The target is the NTP transferase domain-containing protein from Sulfuracidifex.

Target sequence: MSFDVVILAGGKSSRFGCDKCEFKINGATMLDRLNFEFGEPLIVSRHQRGYKREVVEEGRYEGPLKGIKTALNYMKGDKVFLTGCDYPFLTSRLVEHFCDKNFKVVSYYDGRFQPLLSCYSLDYLKQVIGNARKLTDLILMSNEIYLVGYYEVKMLDPYMLSVEDMDSLVSQRRKEEFKVSQILLKESSEILMRS

Starting nanobody, numbered sequentially along the chain: QVQLVESGGGLVQAGDSLRLSCAASGRTFFLTKMGWFRQAPGKERERVASIRLIDGITDYADSVKGRFTISRDNAKRTLYLQMNTLKPEDTAVYYCAALDYFAGLYWGQGTQVTVSS

Predicted complex (target, then binder):
């Protein structure tokens, strides 16, 4: 089953006071990281950023549903994974796990539906997008939903970083940067240097 | 803390072959993907080829398919780009790139490839 990836890069909600997609680690933006991770994802932007596969929404920002509707005109394959810069460490391996399931909607569920950590049948998404009033409608209008929970993700990603949101990562980094460094050192030390 | 060092660039004639190497050093265990990008003067940096390290899945830009081959020697922690049937349009600085699961994207410093007609 083939799938495509859409990165919605037009959101304005941020505790940074700036564009989350342009936040940098080691001199590279989070959007650059996601773009390389997925090869040629479709980037839905509010302004030209210079990506090979990019669509720029002109005019007044009307939220993520408008961006998704626009993106559907460019989609390839049987399924589409919808995400954004809120999950900068999302991996292609996790996305494949979601999109390999034979369901109309496969969503991460952490006590809330996560419409922008979800794989959708492209046909289904085209059928419902015109009637959706909020993102969760994209999930809840389906009669066929698979919820990927914490433990299923942990089996693929023991560190759970792939589903950690950007605001949480930045908040913890500011407050507990030392702890994160100690965790990484503990998990990666002498054994890894031998490999 | 990953360092990437490219080598193998140079001046060649159209139709020639060239092999680029990228040596990765430091804490490389958590690398998930590596690849080659290139940037010609006045142009944006563009993806050339990539390889996902866990399963070896490769991907290529359309402009290089069938001419370029990406590969990796896991024992030597070295990434290769075999470039065959080179064209003047392939002239660029070639950069090695790596994704680290925790630290994000790393870049090498680049190696110049010049293809004369």
């Amino acid at each position: 089953m083939s799938f495509d990836v859409v990165i919605l890069a037009g959101g304005k909600s941020s505790r940074f006071g700036c564009d989350k997609c342009e936040f940098k680690i080691n001199g590279a933006t989070m959007l650059d990281r996601l773009n390389f991770e997925f090869g040629e994802p479709l980037i839905v932007s509010r302004h030209q950023r210079g990506y090979k596969r990019e669509v720029v929404e002109e005019g007044r920002y009307e939220g993520p549903l408008k961006g998704i509707k626009t993106a559907l005109n460019y989609m390839k394959g049987d399924k589409v994974f919808l995400t954004g810069c809120d999950y900068p460490f999302l991996t292609s391996r996790l996305v494949e796990h979601f999109c390999d399931k034979n369901f109309k909607v496969v969503s991460y569920y952490d006590g809330r539906f996560q419409p922008l950590l979800s794989c959708y049948s492209l046909d289904y998404l085209k059928q419902v997008i015109g009637n959706a009033r909020k993102l969760t409608d994209l999930i809840l209008m389906s009669n066929e939903i698979y919820l990927v929970g914490y433990y299923e993700v942990k089996m693929l990603d023991p560190y759970m970083l792939s589903v950690e949101d950007m605001d949480s990562l930045v908040s913890q980094r500011r407050k507990e940067e030392f702890k994160v460094s100690q965790i990484l050192l503990k998990e990666s030390s002498e054994i890894l240097m031998r490999s | 803390q990953v360092q990437l060092v490219e080598s193998g660039g140079g001046l060649v004639q159209a139709g020639d072959s060239l092999r680029l190497s990228c040596a990765a050093s430091g804490r490389t265990f958590f690398l998930t993907k590596m690849g080659w990008f290139r940037q010609a003067p006045g142009k944006e940096r563009e993806r050339v080829a990539s390889i996902r390290l866990i399963d070896g899945i490769t991907d290529y830009a359309d402009s290089v398919k069938g001419r370029f081959t990406i590969s990796r020697d896991n024992a030597k922690r070295t990434l290769y780009l075999q470039m065959n049937t080179l064209k003047p349009e392939d002239t660029a600085v070639y950069y090695c790139a790596a994704l680290d699961y925790f630290a994000g994207l790393y870049w090498g410093q680049g190696t110049q490839v010049t293809v004369s007609s």

Every structure described here, and every gain, loss or lack of change in binding, is computed rather than measured.

The first design carries aspartate in place of Phe29 in CDR1 and lysine in place of Ile57 in CDR2. Phe29 grazes the target's Leu192 and Ser195, while Ile57 makes no lasting contact. The pair is predicted to impair binding, so the starting nanobody remains the baseline. Lys57 forms a salt bridge with the target's Glu96, but Asp29 finds no partner, and the pose shifts. Lost contacts with the target's Phe36, Leu161 and Leu184 may outweigh the new bridge.

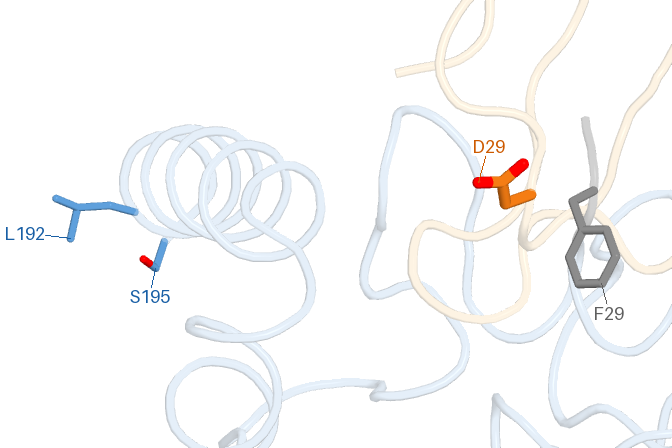
Aspartate in place of Phe29 near the target's Leu192 and Ser195, with the old side chain gray, the new one orange and target residues blue. The close-ups each come from a single predicted structure, whose polar contacts are dashed; the description keeps to bonds found in a majority of the models.

Histidine in place of Leu105 alters a CDR3 residue that rests against the target's Ala28, Asp32 and Phe36. This is expected to reduce affinity sharply. No reliable binding arrangement emerges, perhaps because a polar ring cannot reproduce leucine's nonpolar fit.

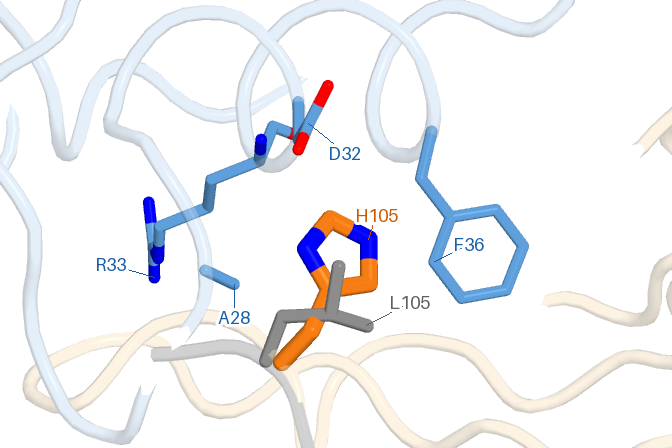
Histidine in place of Leu105, overlaid on the baseline pose with the target's Ala28, Asp32, Arg33 and Phe36.

The next design has aspartate in place of Ile54 in CDR2 and glycine in place of Ala97 in CDR3. The old residues lie against the target's Arg93 and Phe36, respectively. It is a better predicted binder and becomes the baseline. In a shifted pose, Asp54 and the binder's Asp55 both form salt bridges with Arg93, while Gly97 only brushes Phe36. Charge pairing is a plausible explanation, although neither substitution is tested alone.

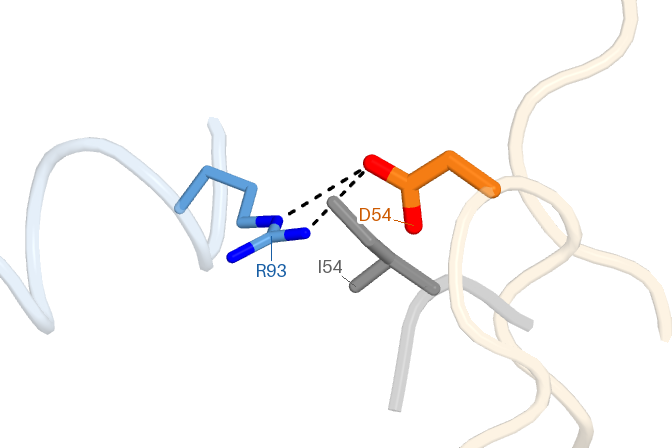
Aspartate in place of Ile54, with the target's Arg93.

Asparagine in place of Gly35 adds a side chain where CDR1 just reaches the target's Phe36. The substitution is predicted to be beneficial and is carried forward. Asn35 lies against Phe36 and hydrogen-bonds to its backbone, suggesting that a small amide makes good use of the space. The binder's Lys33 also gains a salt bridge to the target's Glu37 and a hydrogen bond to Ser92, though bridges to the target's Glu40 and from Asp55 to Arg93 disappear.

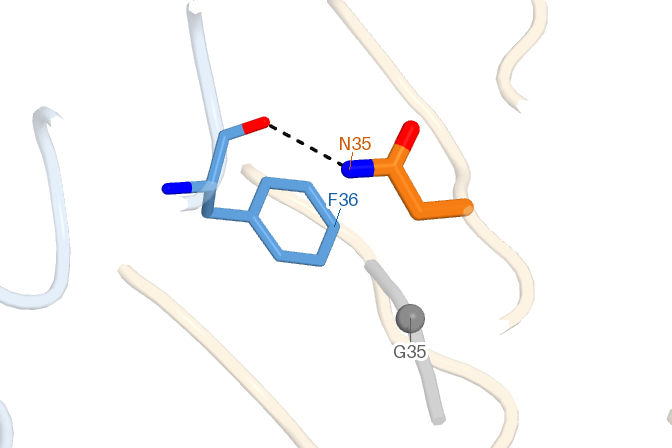
Asparagine in place of Gly35, with the target's Phe36.

Leucine in place of Tyr101 is combined with proline in place of Ala103, both in CDR3. Tyr101 contacts the target's Phe89, Tyr159 and Leu161 and hydrogen-bonds to Asp157. The backbones of Tyr101 and Ala103 bond to the target's Arg33 and Asn26, respectively. This design is a far poorer predicted binder, and its placement is uncertain. Leucine lacks the ring and hydroxyl, while proline constrains the loop and has no amide hydrogen, so either could be responsible.

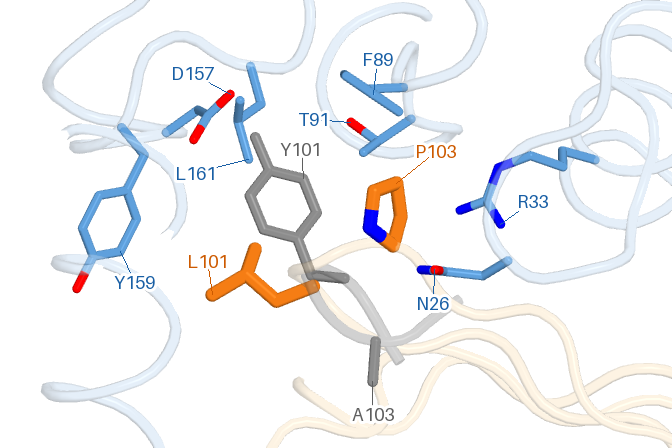
Leucine in place of Tyr101 and proline in place of Ala103, with the target's Asn26, Arg33, Phe89, Thr91, Asp157, Tyr159 and Leu161.

Another design puts asparagine in place of Lys33 in CDR1 and methionine in place of Ala98 in CDR3. Lys33 engages the target's Phe36, Glu37 and Ser92, whereas Ala98 only skims Phe36. Binding is predicted to be severely impaired, and no dependable complex is obtained. Losing lysine's reach and charge could explain this, as could crowding by methionine.

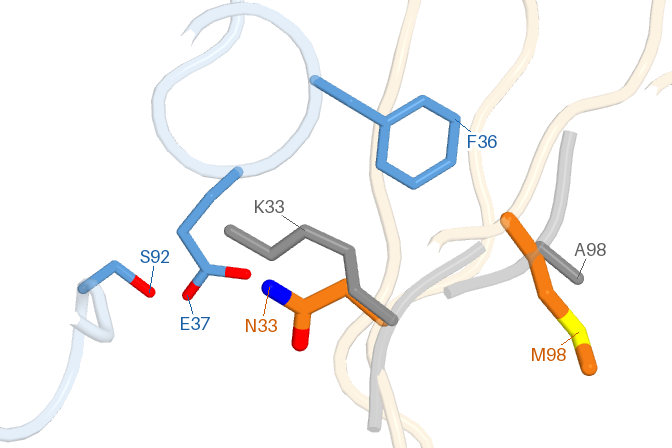
Asparagine in place of Lys33 and methionine in place of Ala98, overlaid on the baseline pose with the target's Phe36, Glu37 and Ser92.

Phenylalanine in place of Met34 in CDR1 accompanies isoleucine in place of Leu99 in CDR3. Met34 has marginal contact with the target's Phe36, while Leu99 nestles against Arg33, Phe36 and Glu37. The combination is predicted to be strongly deleterious. The modelled nanobody has no well-defined position on the target. Both residues remain hydrophobic, so shape may be the problem, whether the bulkier ring or isoleucine's branching near the backbone.

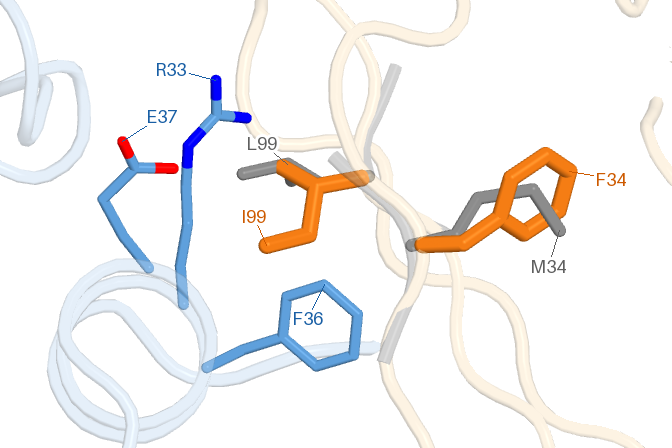
Isoleucine in place of Leu99 and phenylalanine in place of Met34, overlaid on the baseline pose with the target's Arg33, Phe36 and Glu37.

Histidine in place of Thr32 changes a CDR1 residue with no persistent target contact. A large reduction in affinity is expected. His32 hydrogen-bonds to the target's Glu37 and touches Thr91, but the pose moves, separating Tyr101 from the target's Phe89 and Phe102 from its Tyr159. The new contacts appear to come at the expense of CDR3's aromatic packing.

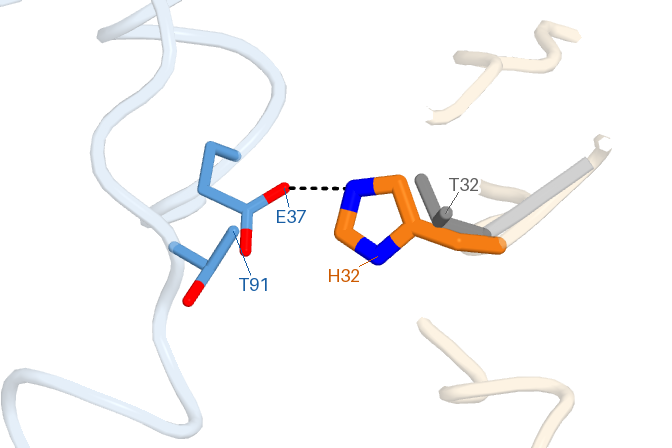
Histidine in place of Thr32, with the target's Glu37 and Thr91.

Tyrosine in place of Phe29 and phenylalanine in place of Tyr101 add one hydroxyl and remove another. Phe29 has no regular partner in this baseline, while Tyr101 bonds to the target's Asp157 amid Phe89, Tyr159 and Leu161. The result is a poorer predicted binder. Tyr29 touches the target's Ser188 and bonds to its backbone. Phe101 keeps Phe89 and Leu161 but loses Asp157 and Tyr159, which hints that the hydroxyl matters more at position 101.

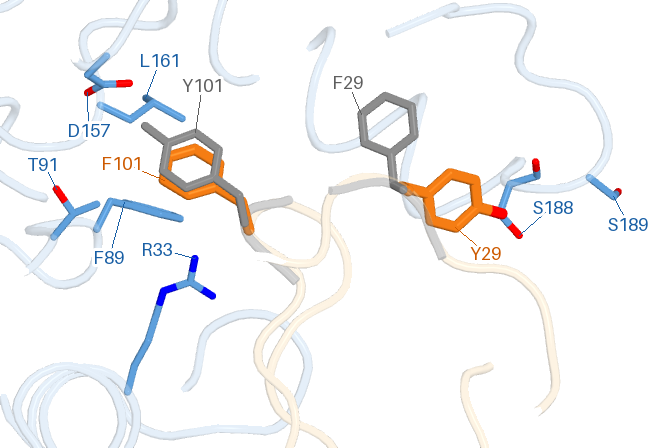
Phenylalanine in place of Tyr101 and tyrosine in place of Phe29, with the target's Arg33, Phe89, Thr91, Asp157, Leu161, Ser188 and Ser189.

Methionine in place of Arg52 affects a CDR2 residue that hydrogen-bonds to the target's Ser92, leans on Arg93 and forms a salt bridge with Glu96. On its own, this substitution is predicted to impair binding greatly. The modelled complex becomes unreliable, probably because methionine offers length without arginine's charge or hydrogen-bond donors.

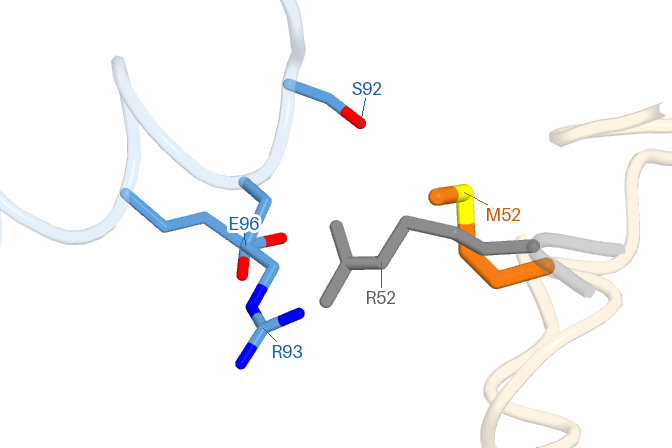
Methionine in place of Arg52, overlaid on the baseline pose with the target's Ser92, Arg93 and Glu96.

Proline in place of Arg27 in CDR1 is paired with asparagine in place of Leu105. Arg27 grazes the target's Ser195, and Leu105 sits against Ala28, Asp32 and Phe36. The pair is expected to reduce affinity substantially, leaving no trustworthy arrangement to inspect. As with histidine, a polar residue at 105 may suit this patch poorly, though proline could also contribute.

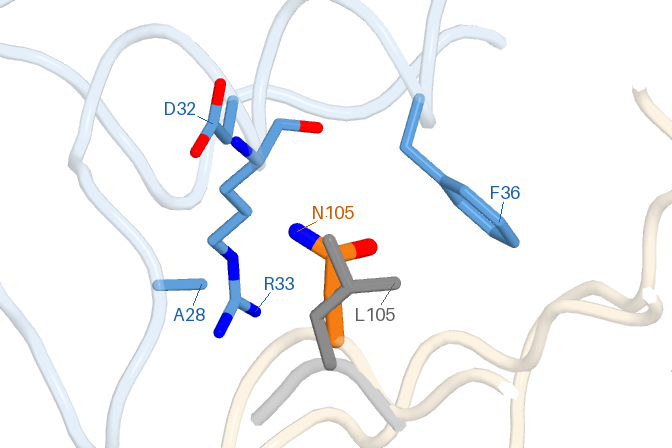
Asparagine in place of Leu105, overlaid on the baseline pose with the target's Ala28, Asp32, Arg33 and Phe36.

In CDR3, leucine in place of Phe102 comes with tyrosine in place of Ala103. Phe102 lies against the target's Tyr159, and the Ala103 backbone bonds to Asn26. This design is predicted to be highly deleterious. Leu102 contacts the target's Leu184 instead, and Tyr103 merely brushes Asn26 and Ser188. The binder's Lys33 also loses its Glu37 bridge and Ser92 bond. Giving up both the aromatic contact and the backbone bond may loosen the loop's hold.

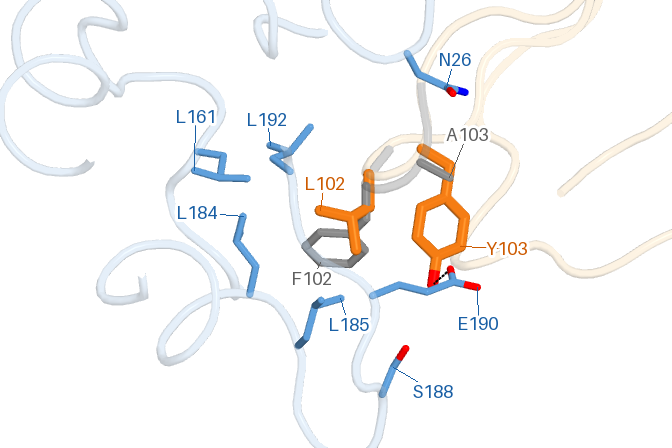
Leucine in place of Phe102 and tyrosine in place of Ala103, with the target's Asn26, Leu161, Leu184, Leu185, Ser188, Glu190 and Leu192.

A further design has valine in place of Thr28, a CDR1 residue without a steady partner, and tyrosine in place of Phe102, which touches the target's Tyr159. It is a much poorer predicted binder. Val28 skims the target's Leu192. Tyr102 gains a backbone bond to the target's Asn26 and meets Leu184, Leu185 and Ser188, but leaves Tyr159. Both replacements of Phe102 lose that contact, which suggests it matters, although neither is tested alone.

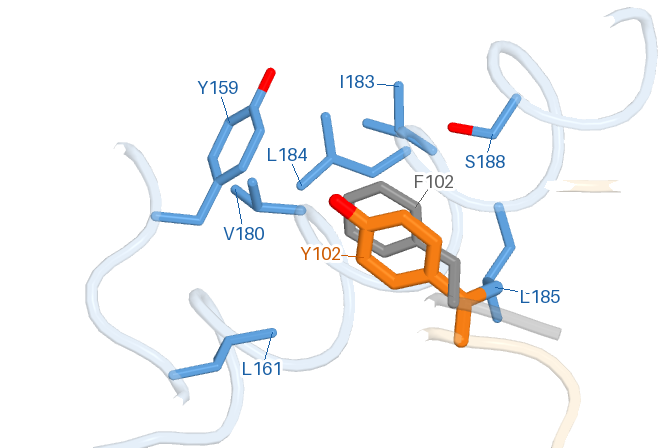
Tyrosine in place of Phe102, with the target's Tyr159, Leu161, Val180, Ile183, Leu184, Leu185 and Ser188.

Lysine in place of Ile57 is now tried alone, at a position that still makes no lasting contact. It is predicted to be roughly neutral and is not kept. Lys57 again bridges to the target's Glu96, and Asp55 regains its bridge to Arg93, but the binder's Arg52 comes close to that arginine's positive charge. Repulsion may offset the gains, and Glu96 already has a partner in Arg52.

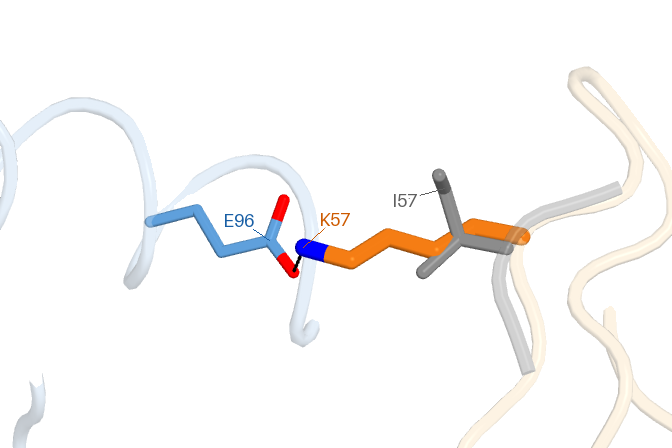
Lysine in place of Ile57, with the target's Glu96.

Histidine in place of Arg27 joins aspartate in place of Phe29. Of the old residues, only Arg27 reaches the target, and only lightly, at Ser195. The pair is expected to enhance affinity and enters the baseline. Neither new residue holds a target contact. Tyr101 gains a hydrogen bond to the backbone of the target's Leu161, while Lys33 loses its salt bridge to Glu37, so the contacts do not clearly explain the gain. Asp29 also appeared in the first design, with a different partner and baseline, and its own effect remains unresolved.

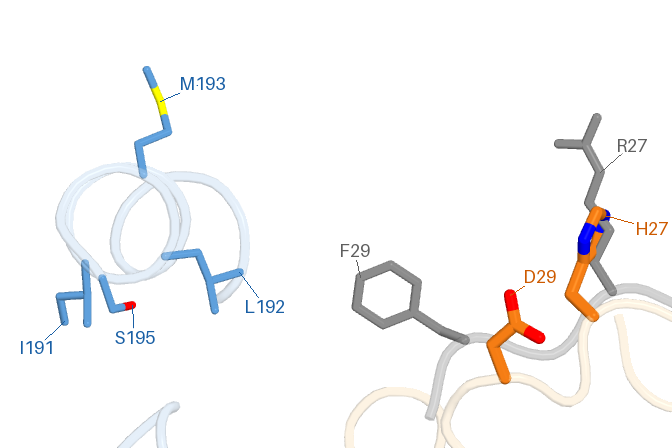
Histidine in place of Arg27 and aspartate in place of Phe29, with the target's Ile191, Leu192, Met193 and Ser195.

This design is the best overall. It carries His27, Asp29, Asn35, Asp54 and Gly97, has a confidently modelled interface, and is a far better predicted binder than the starting nanobody.

Final sequence: QVQLVESGGGLVQAGDSLRLSCAASGHTDFLTKMNWFRQAPGKERERVASIRLDDGITDYADSVKGRFTISRDNAKRTLYLQMNTLKPEDTAVYYCGALDYFAGLYWGQGTQVTVSS

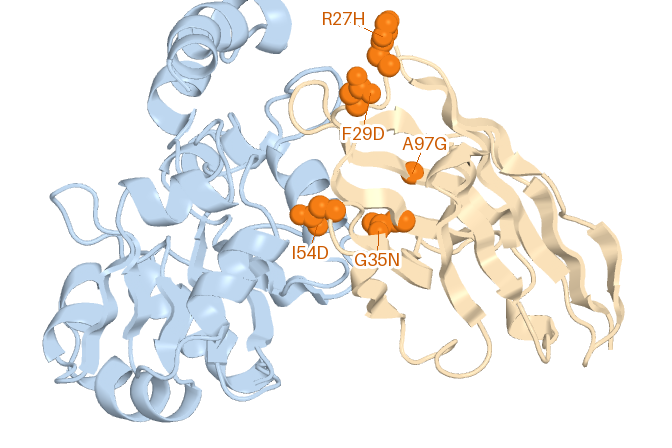
The final complex, with the target pale blue, the binder pale orange and side chains that differ from the start as orange spheres.

The predictions favor a binder that surrounds the target's Phe36 with leucines at 99 and 105, the framework residues Phe37 and Trp107, and the long side chain of Lys33, together with an asparagine at 35 that bonds to the target backbone. At the target's Ser92, Arg93 and Glu96, they favor complementary charges: arginine at 52 and, less certainly, aspartate at 54. In CDR3, they favor tyrosine at 101 for the target's Asp157, Tyr159 and Leu161, phenylalanine at 102 against Tyr159, and alanine at 103 with its backbone bond to Asn26.

The clearest changes to avoid are a polar residue at 105, loss of the arginine at 52, and histidine at 32. Reshaping positions 101 to 103 also fares poorly, though only in paired substitutions. An added salt bridge or hydrogen bond is not enough to improve predicted binding, particularly when established contacts are displaced to make it.